The target is UPF0225 protein H5V45_06815 from Actinomycetes.

Target sequence: MPLQQPCPCGSATSYDACCGRLHRGAVPAVTAEQLMRARYAAYALGEQDYLFRSWHPRTRPDDLEPSPGMTWTGLDVLDTVAGGPDDQEGEVAFVAHYRTAGGAGELRERSRFTRRAGRWVYVDGDAQVPLR

Starting binder, an 86-residue minibinder: SEEDERELMRLLLKYFDGPQAAMIIHLFLDNPEAERAIERQAERAAESRGPESEEERREMERDVREIMRLLRRIRREFERERRRRR

Folding the sequences together gives this model.
């Protein structure tokens, strides 16, 4: 884990002080946005256990495959709907940037989250991958 | 087409989240072996659902075939566009 490097989620702090705390289980996500940022960082760093732990069991795939041909290069959070510390549901809209052998691309998504047994988990989302 | 891309995402999101769908699409577009890798992922998803239902297995098999058809069509469109611009 790149403990002293900038957090992939785009915060102004190091990975160790930001999403790394969530990945190693030191703190839970307090908001849906924080969970979404931690899940993005988990994709960027290959933290597959965190993705499994933060996924609603009803919607979680049985197996998570890494993708060595893709590098996640940035995250822009565009909007949130609810998802605060006292909410039970939340949405986060974002653009995640990536690079492959074919060049740069982006994922546009509105993710849905719910609080389950006191913890935020990812449920599902609506997404587009513009190819033009 | 944009309609093909939307339908592709609709089908992929039944089985994967957004980041995985993006990875699948670009693996396919960028690599000669992408088609087999996507089919293997869908087959693993079907196998992990086990014998819960033949209807679910058949639906997944149909969805995989349609995902592959759309990916091939999109790739052909890009190859035609490249040829016309050269």

The structures here are computed models and every binding outcome is a forecast drawn from them; nothing has been measured.

With the starting design as the current lead, what happens when helix 2 takes Ala22→Phe/Asp30→Pro?

Prediction: The double edit ranks far lower, so the lead stays as it is. Before the change, Ala22 rests on the target's Tyr98, while Asp30 hydrogen-bonds to Thr100 and to the backbone of Gly102. Afterwards the model finds no placement reliable enough to read contacts from. Proline inside a helix tends to disrupt it, which may contribute, but the two edits can't be separated.

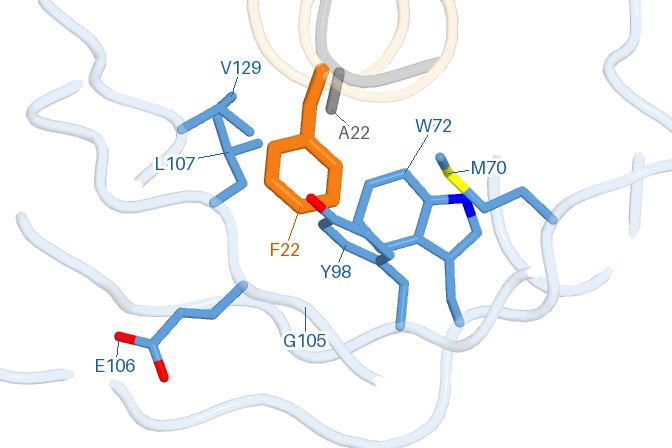
Ala22→Phe laid onto the earlier design's pose, with the old side chain gray, the new one orange, and target residues including Trp72, Tyr98 and Leu107 blue. Each close-up shows one of several predicted models, with close polar atoms joined by dashes; only those that persist from model to model count as bonds in the text.

What does shortening an acid on helix 4, Glu81→Asp, do to the current lead?

Prediction: Predicted affinity is essentially unchanged, and the lead is kept. Glu81 forms a salt bridge with the target's Arg132, and Asp81 forms one too. Elsewhere, the binder's Arg49 gains a hydrogen bond to the backbone of Thr59. The likely reason for the tie is that the negative charge facing Arg132 survives.

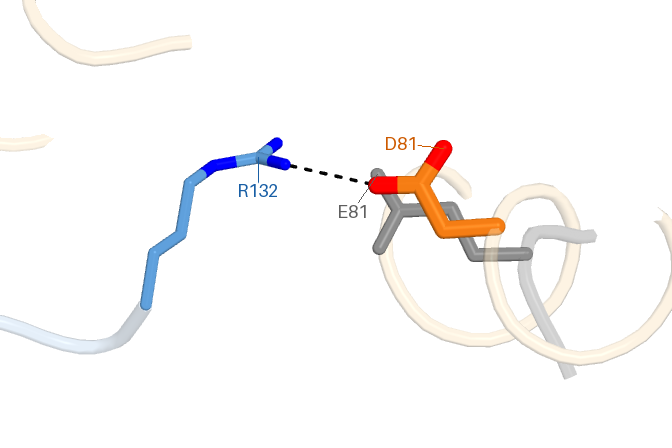
Glu81→Asp beside the target's Arg132.

Helix 2 begins near Gly18. How does the current lead respond to Gly18→Met?

Prediction: It is predicted to bind far more weakly, and the edit is dropped. Glycine only grazes Leu107, Glu109 and Ala127 of the target. Met18 lies against Phe94, Leu107 and Glu109, yet its neighbors suffer: Asp17 loses its salt bridge with Arg39 and its contact with Tyr122, and Pro19 leaves Leu107. The added bulk probably costs more than its own contacts return.

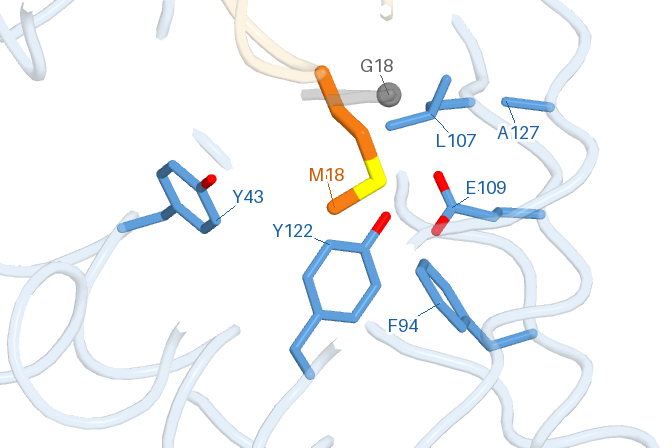
Gly18→Met among the target's Phe94, Leu107 and Glu109.

Two nonpolar residues of helix 2 change shape in the next round, Met23→Ile/Leu29→Phe. Where does the pair land against the current lead?

Prediction: It ranks lower, and the lead stands. Met23 covers Tyr43, Ser67 and Met70 of the target; Ile23 keeps the last two but misses Tyr43. Leu29 touches Leu131, whereas Phe29 holds no lasting contact. Glu5 and Glu77 also lose their salt bridges with Arg132. Reduced nonpolar contact may explain part of the drop, though neither edit can be blamed alone.

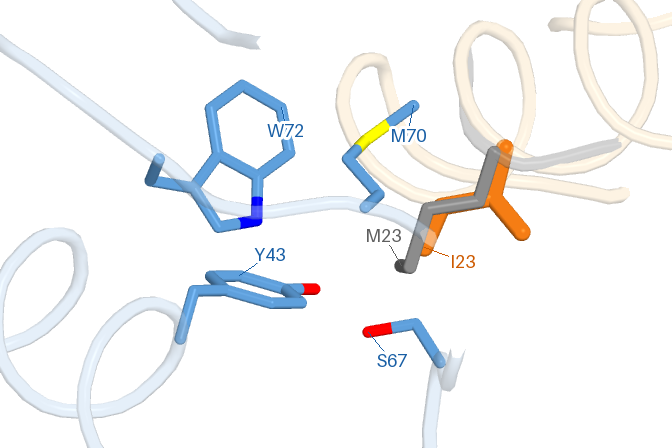
Met23→Ile near the target's Tyr43, Ser67 and Met70.

Back on helix 4, what if the charge at position 81 is removed altogether, with Glu81→Ala?

Prediction: The edited design ranks level with the current lead, which is retained. Glu81's salt bridge with Arg132 disappears, Ala81 makes no steady contact of its own, and Glu77 loses its bridge to the same arginine. Since Glu5 can still pair with Arg132, the acids around it may be partly redundant.

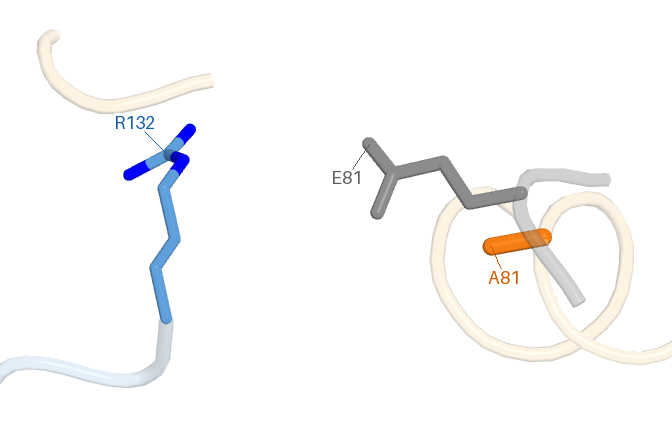
Glu81→Ala beside the target's Arg132.

Would a branched nonpolar side chain at the start of helix 2, Gly18→Leu, alter the current lead's standing?

Prediction: Yes, predicted affinity decreases sharply, and glycine remains. Leu18 presses on Leu107, Glu109 and Ala127, the residues that Gly18 merely brushes. In exchange, Leu13 comes away from Ala127, and Asp17 gives up both its salt bridge with Arg39 and its hydrogen bond to Tyr43. As with methionine here, the side chain's size seems to upset its surroundings.

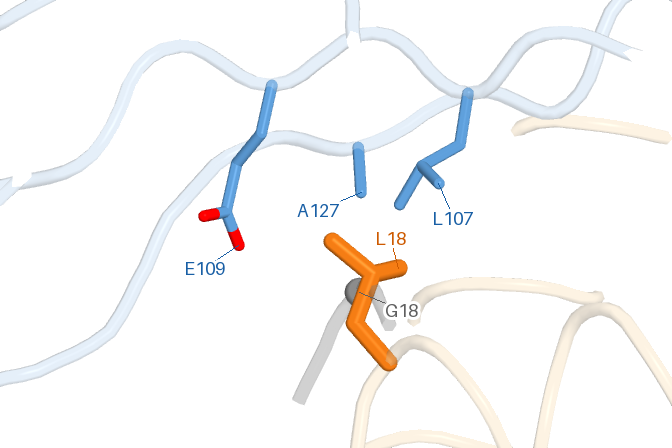
Gly18→Leu against the target's Leu107, Glu109 and Ala127.

What follows from placing acids at two nonpolar positions, one on helix 2 and one on helix 4, with Pro19→Glu/Phe78→Glu?

Prediction: The pair is predicted to bind more weakly than the current lead and isn't adopted. Glu19 touches Tyr43, Trp72 and Leu107 just as Pro19 does, but now sits close to the target's Glu109. Phe78 lies on Leu131 and Arg132; Glu78 hardly reaches Leu131. Repulsion between Glu19 and Glu109 is a plausible cost, but the round doesn't show which edit matters more.

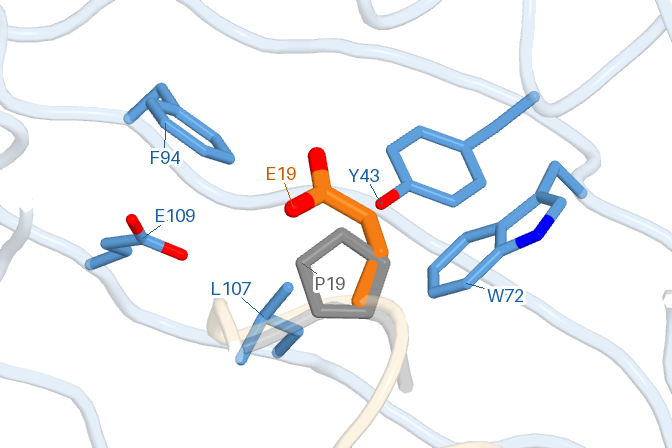
Pro19→Glu near the target's Tyr43, Trp72, Leu107 and Glu109.

How does helix 2 of the current lead take two aromatic replacements, Pro19→Trp/His26→Phe?

Prediction: The result ranks far lower, and both edits are set aside. Trp19 touches more of the target than Pro19, adding Tyr40, Phe94 and Ala96. Phe26 stays on Tyr98 but lacks histidine's hydrogen bond to it, and leaves Met70 and Thr100. Asp17 also loses its salt bridge with Arg39. Losing polar pairing may outweigh the wider contact, though the edits aren't separated.

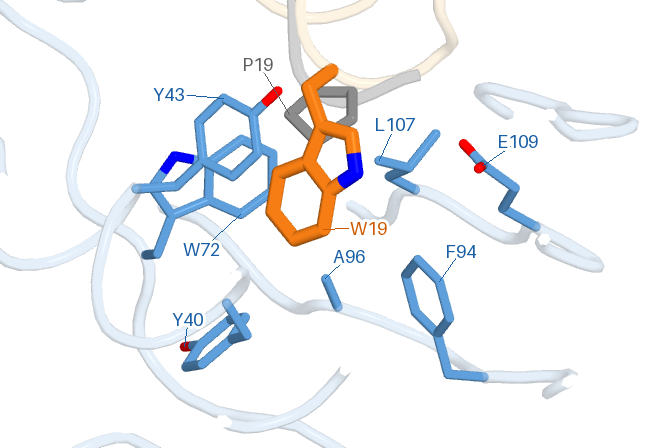
Pro19→Trp among the target's Tyr40, Tyr43, Trp72, Phe94 and Leu107.

Position 22 on helix 2 returns by itself as Ala22→Thr. What does this do to the current lead?

Prediction: Next to nothing: the two rank about the same, and alanine is kept. Ala22 meets only Tyr98, while Thr22 also touches Met70, Trp72 and Val129. Glu5 swaps its salt bridge with Arg132 for a hydrogen bond to the backbone of Leu131. The modest gain in contact may simply be offset by that lost charge pair.

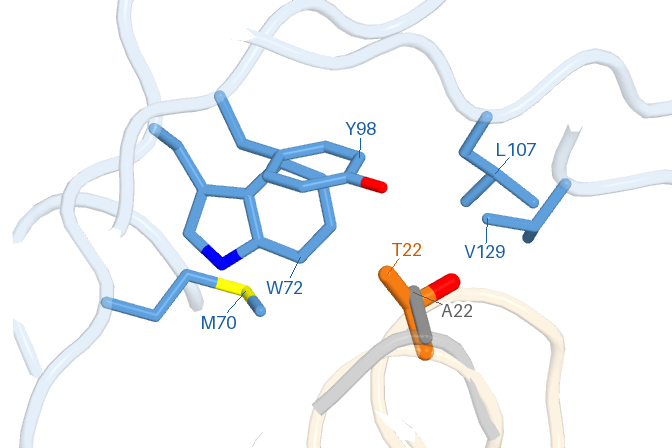
Ala22→Thr near the target's Met70, Trp72, Tyr98 and Val129.

What if the smallest possible side chain is added on helix 2 while the charge on helix 4 is reversed, Gly18→Ala/Glu81→Arg?

Prediction: Predicted affinity decreases, leaving the current lead in place. Ala18 settles on Leu107. Arg81 has no salt bridge with Arg132 and scarcely meets Leu131. Glu5 loses its own bridge to Arg132, and Asp17 loses Arg39 and Tyr122. Like charges at Arg81 and Arg132 should repel, but the share due to Ala18 is unknown.

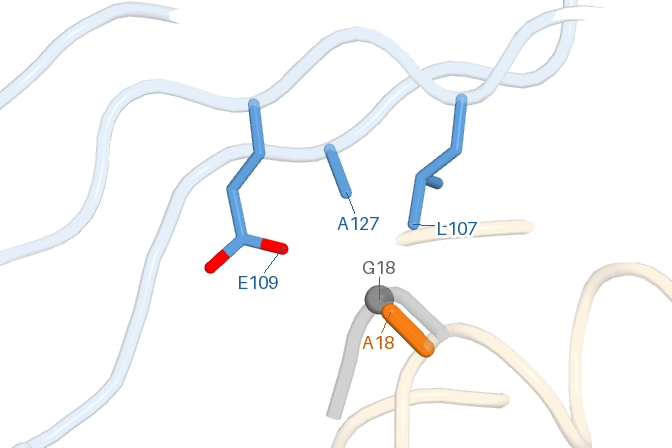
Gly18→Ala near the target's Leu107, Glu109 and Ala127.

The next round joins helix 1 to helix 2 with Glu5→Phe/Gly18→Val. How does it compare with the current lead?

Prediction: It ranks far lower and is not carried forward. In the lead, Glu5 touches Leu131 and bridges to Arg132, and Gly18 sits lightly by Leu107, Glu109 and Ala127. The edited complex has no dependable modelled arrangement, so its new contacts can't be described. Phe5 does lack the charge to pair with Arg132, but the contacts can't apportion the loss.

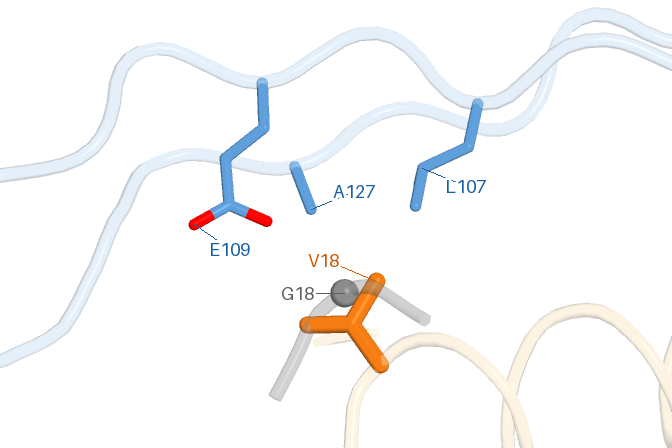
Gly18→Val near the target's Leu107, Glu109 and Ala127.

Can the current lead accept a large aromatic at the start of helix 2, Gly18→Tyr?

Prediction: It is predicted to bind far more weakly with this single edit, and Gly18 stays. The model again fails to settle on a trustworthy pose, so there are no new contacts to weigh against glycine's light touch on Leu107, Glu109 and Ala127. Tyrosine's bulk is the probable obstacle.

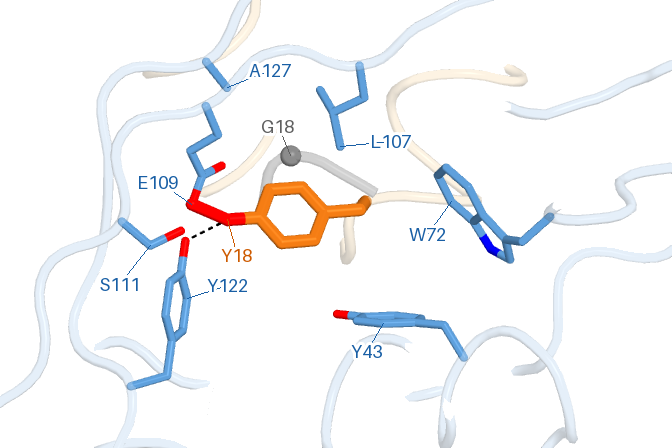
Gly18→Tyr near the target's Tyr43, Leu107, Glu109 and Tyr122.

On helix 1, what does reversing one charge, Glu5→Arg, do to the current lead?

Prediction: The edited binder ranks lower, so glutamate is retained. Arg5 still lies on Leu131 but cannot form Glu5's salt bridge with Arg132, and Glu77's bridge to that residue goes as well. Placing a positive charge near a positive arginine is the likely penalty.

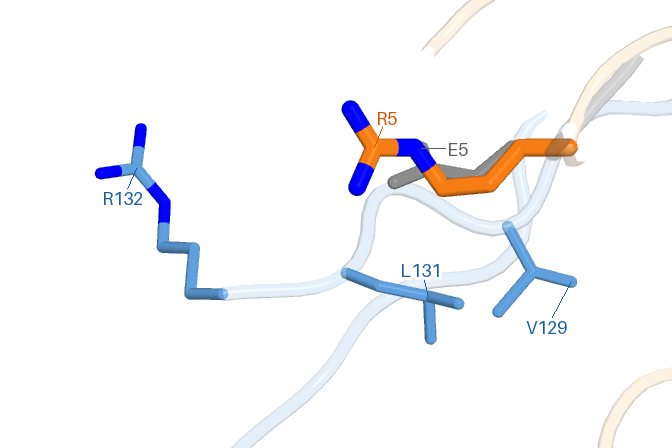
Glu5→Arg near the target's Val129, Leu131 and Arg132.

What comes of trading size between two helices, with Ala22→Val on helix 2 and Phe78→Leu on helix 4?

Prediction: Ala22→Val/Phe78→Leu leaves predicted affinity about where it was, and the current lead is unchanged. Val22 extends from Tyr98 to Met70, Trp72, Leu107 and Val129, while Leu78 keeps Arg132 but loses Leu131. Nearby, His26 leaves Met70, and Met23 exchanges Ser67 for Pro66. Nonpolar gains and losses may roughly cancel.

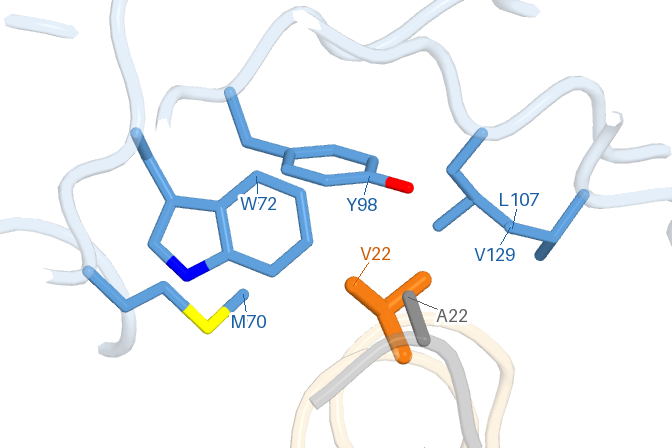
Ala22→Val among the target's Met70, Trp72, Tyr98, Leu107 and Val129.

Position 19 on helix 2 now changes alone, Pro19→Met. Where does it rank?

Prediction: It ranks higher, and Pro19→Met becomes part of the current lead. Met19 keeps proline's contacts with Tyr43, Trp72 and Leu107 and adds Tyr40, while the neighboring Gln20 gains Trp55. A long, uncharged, nonpolar side chain probably suits this largely aromatic patch.

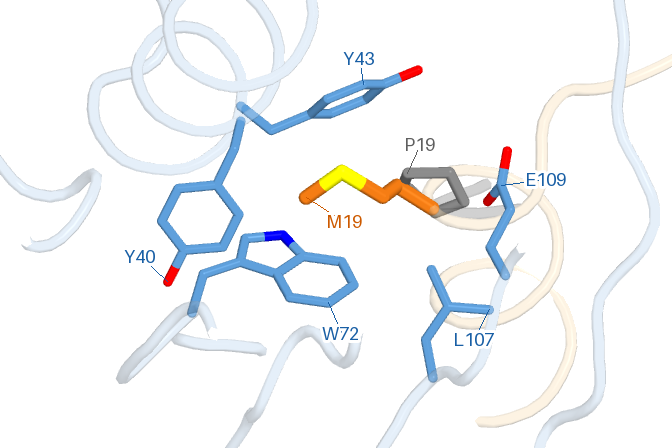
Pro19→Met among the target's Tyr40, Tyr43, Trp72 and Leu107.

With Met19 in place, how does the current lead handle two helix 1 edits, Glu5→Arg/Leu13→Phe?

Prediction: Predicted affinity falls far below the lead's, and neither edit is kept. Arg5 loses the salt bridge with Arg132 and only grazes Leu131. Phe13 stays on Ala127 but exchanges Asp126 for Gly125. Arg44 also loses its salt bridge with Asp63, despite a new hydrogen bond from Ser48 to the backbone of Arg60. Charge repulsion at Arg5 likely contributes; the effect of Phe13 remains unresolved.

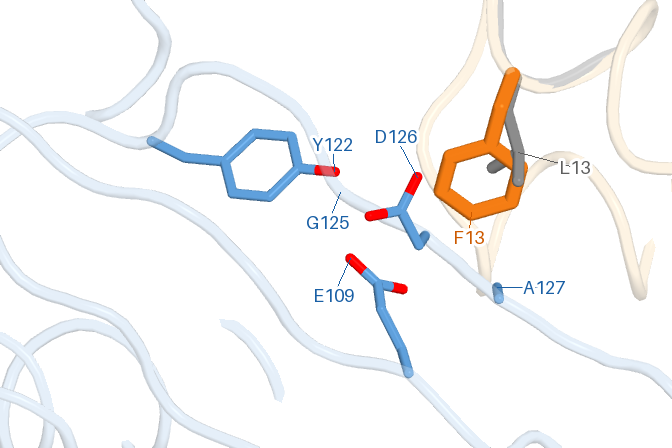
Leu13→Phe near the target's Gly125, Asp126 and Ala127.

What if helix 1 instead receives a shorter acid and a larger aromatic, Glu5→Asp/Met9→Trp?

Prediction: This version ranks far lower too, and the lead with Met19 stands. Asp5 retains the salt bridge with Arg132 but not the contact with Leu131. Trp9 holds Ala127 and Val129 and adds Leu107 and Gln128. Farther away, Arg44 loses its bridge to Asp63. Tryptophan's size may force a costly adjustment, but the contacts alone don't explain so large a drop.

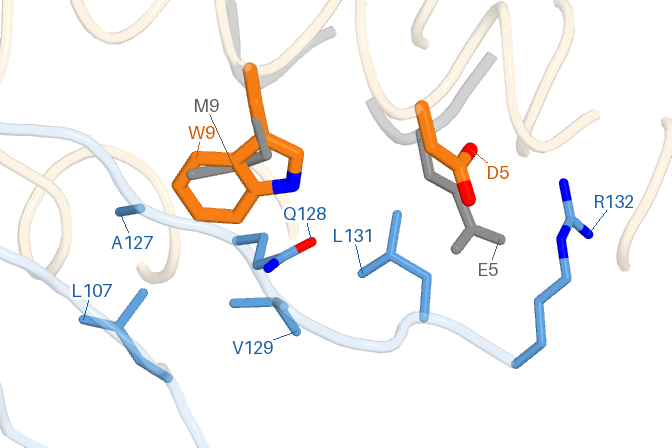
Met9→Trp/Glu5→Asp near the target's Leu107, Ala127, Val129 and Arg132.

Finally for helix 2, what do Gln20→Ile/Leu27→Tyr do on top of Met19?

Prediction: The pair is predicted to bind more tightly, and both edits join the lead. Ile20 touches Tyr43 and Trp55, as Gln20 does, but with a nonpolar side chain. Leu27 only skims Ser67, whereas Tyr27 rests on Ser67 and Pro68. Better-matched nonpolar contact is a reasonable explanation, with the credit shared because the edits arrive together.

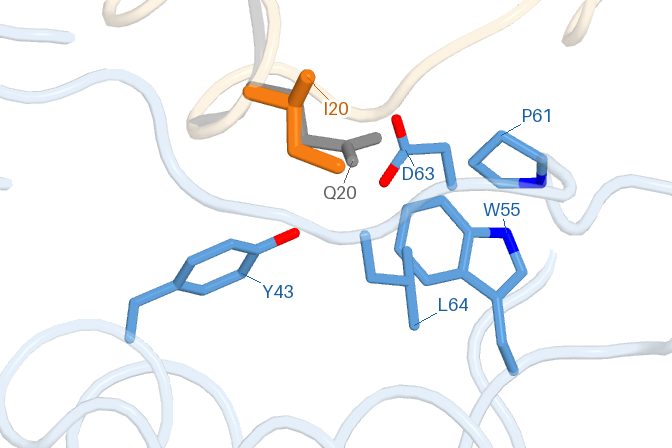
Gln20→Ile near the target's Tyr43, Trp55 and Leu64.

The overall best design therefore carries Pro19→Met, Gln20→Ile and Leu27→Tyr, and ranks far higher than the starting binder.

Final design: SEEDERELMRLLLKYFDGMIAAMIIHYFLDNPEAERAIERQAERAAESRGPESEEERREMERDVREIMRLLRRIRREFERERRRRR

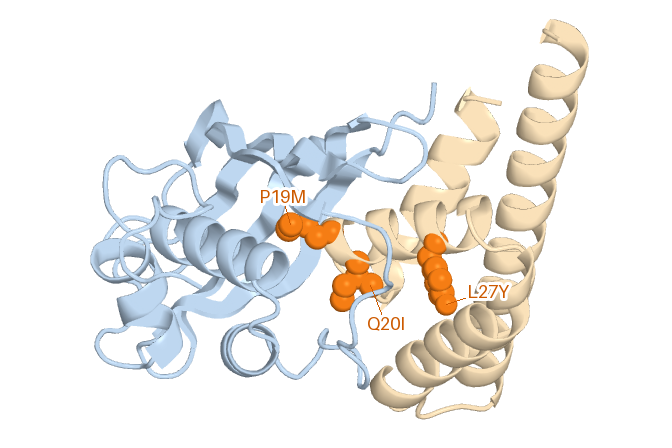
The whole final complex, with the target pale blue, the binder pale orange, and the side chains that differ from the start shown as orange spheres.

What, then, does this target want from a binder? The predictions favor a helix 2 that is nonpolar where it meets the aromatic patch. Methionine at 19 suits Tyr40, Tyr43, Trp72 and Leu107; glutamate and tryptophan there came only in losing pairs, so their own effects are uncertain. Isoleucine at 20, facing Tyr43 and Trp55, and tyrosine at 27, on Ser67 and Pro68, are favored as a pair.

Position 18 should stay glycine. Methionine, leucine and tyrosine each rank far lower alone, and alanine and valine appear only in pairs that also fall. In the final model, Gly18's backbone hydrogen-bonds to Glu109. Next to it, Asp17 is worth protecting for its contacts with Arg39 and Tyr43, which several weaker variants lose. Position 22 tolerates threonine, and apparently valine, without clear benefit.

Arg132 calls for acids nearby. Glutamate at 5 is preferred over arginine, while position 81 is more forgiving, since aspartate and alanine both hold level. Avoid adding positive charge beside Arg132. Met9, Leu13, Met23 and Leu29 are best left as moderate nonpolar side chains, and His26 and Asp30 as polar partners for Tyr98 and Thr100, though these six were tested only in combination. Above all, more contact does not by itself mean a better predicted binder: a new side chain must also leave its neighbors' contacts intact.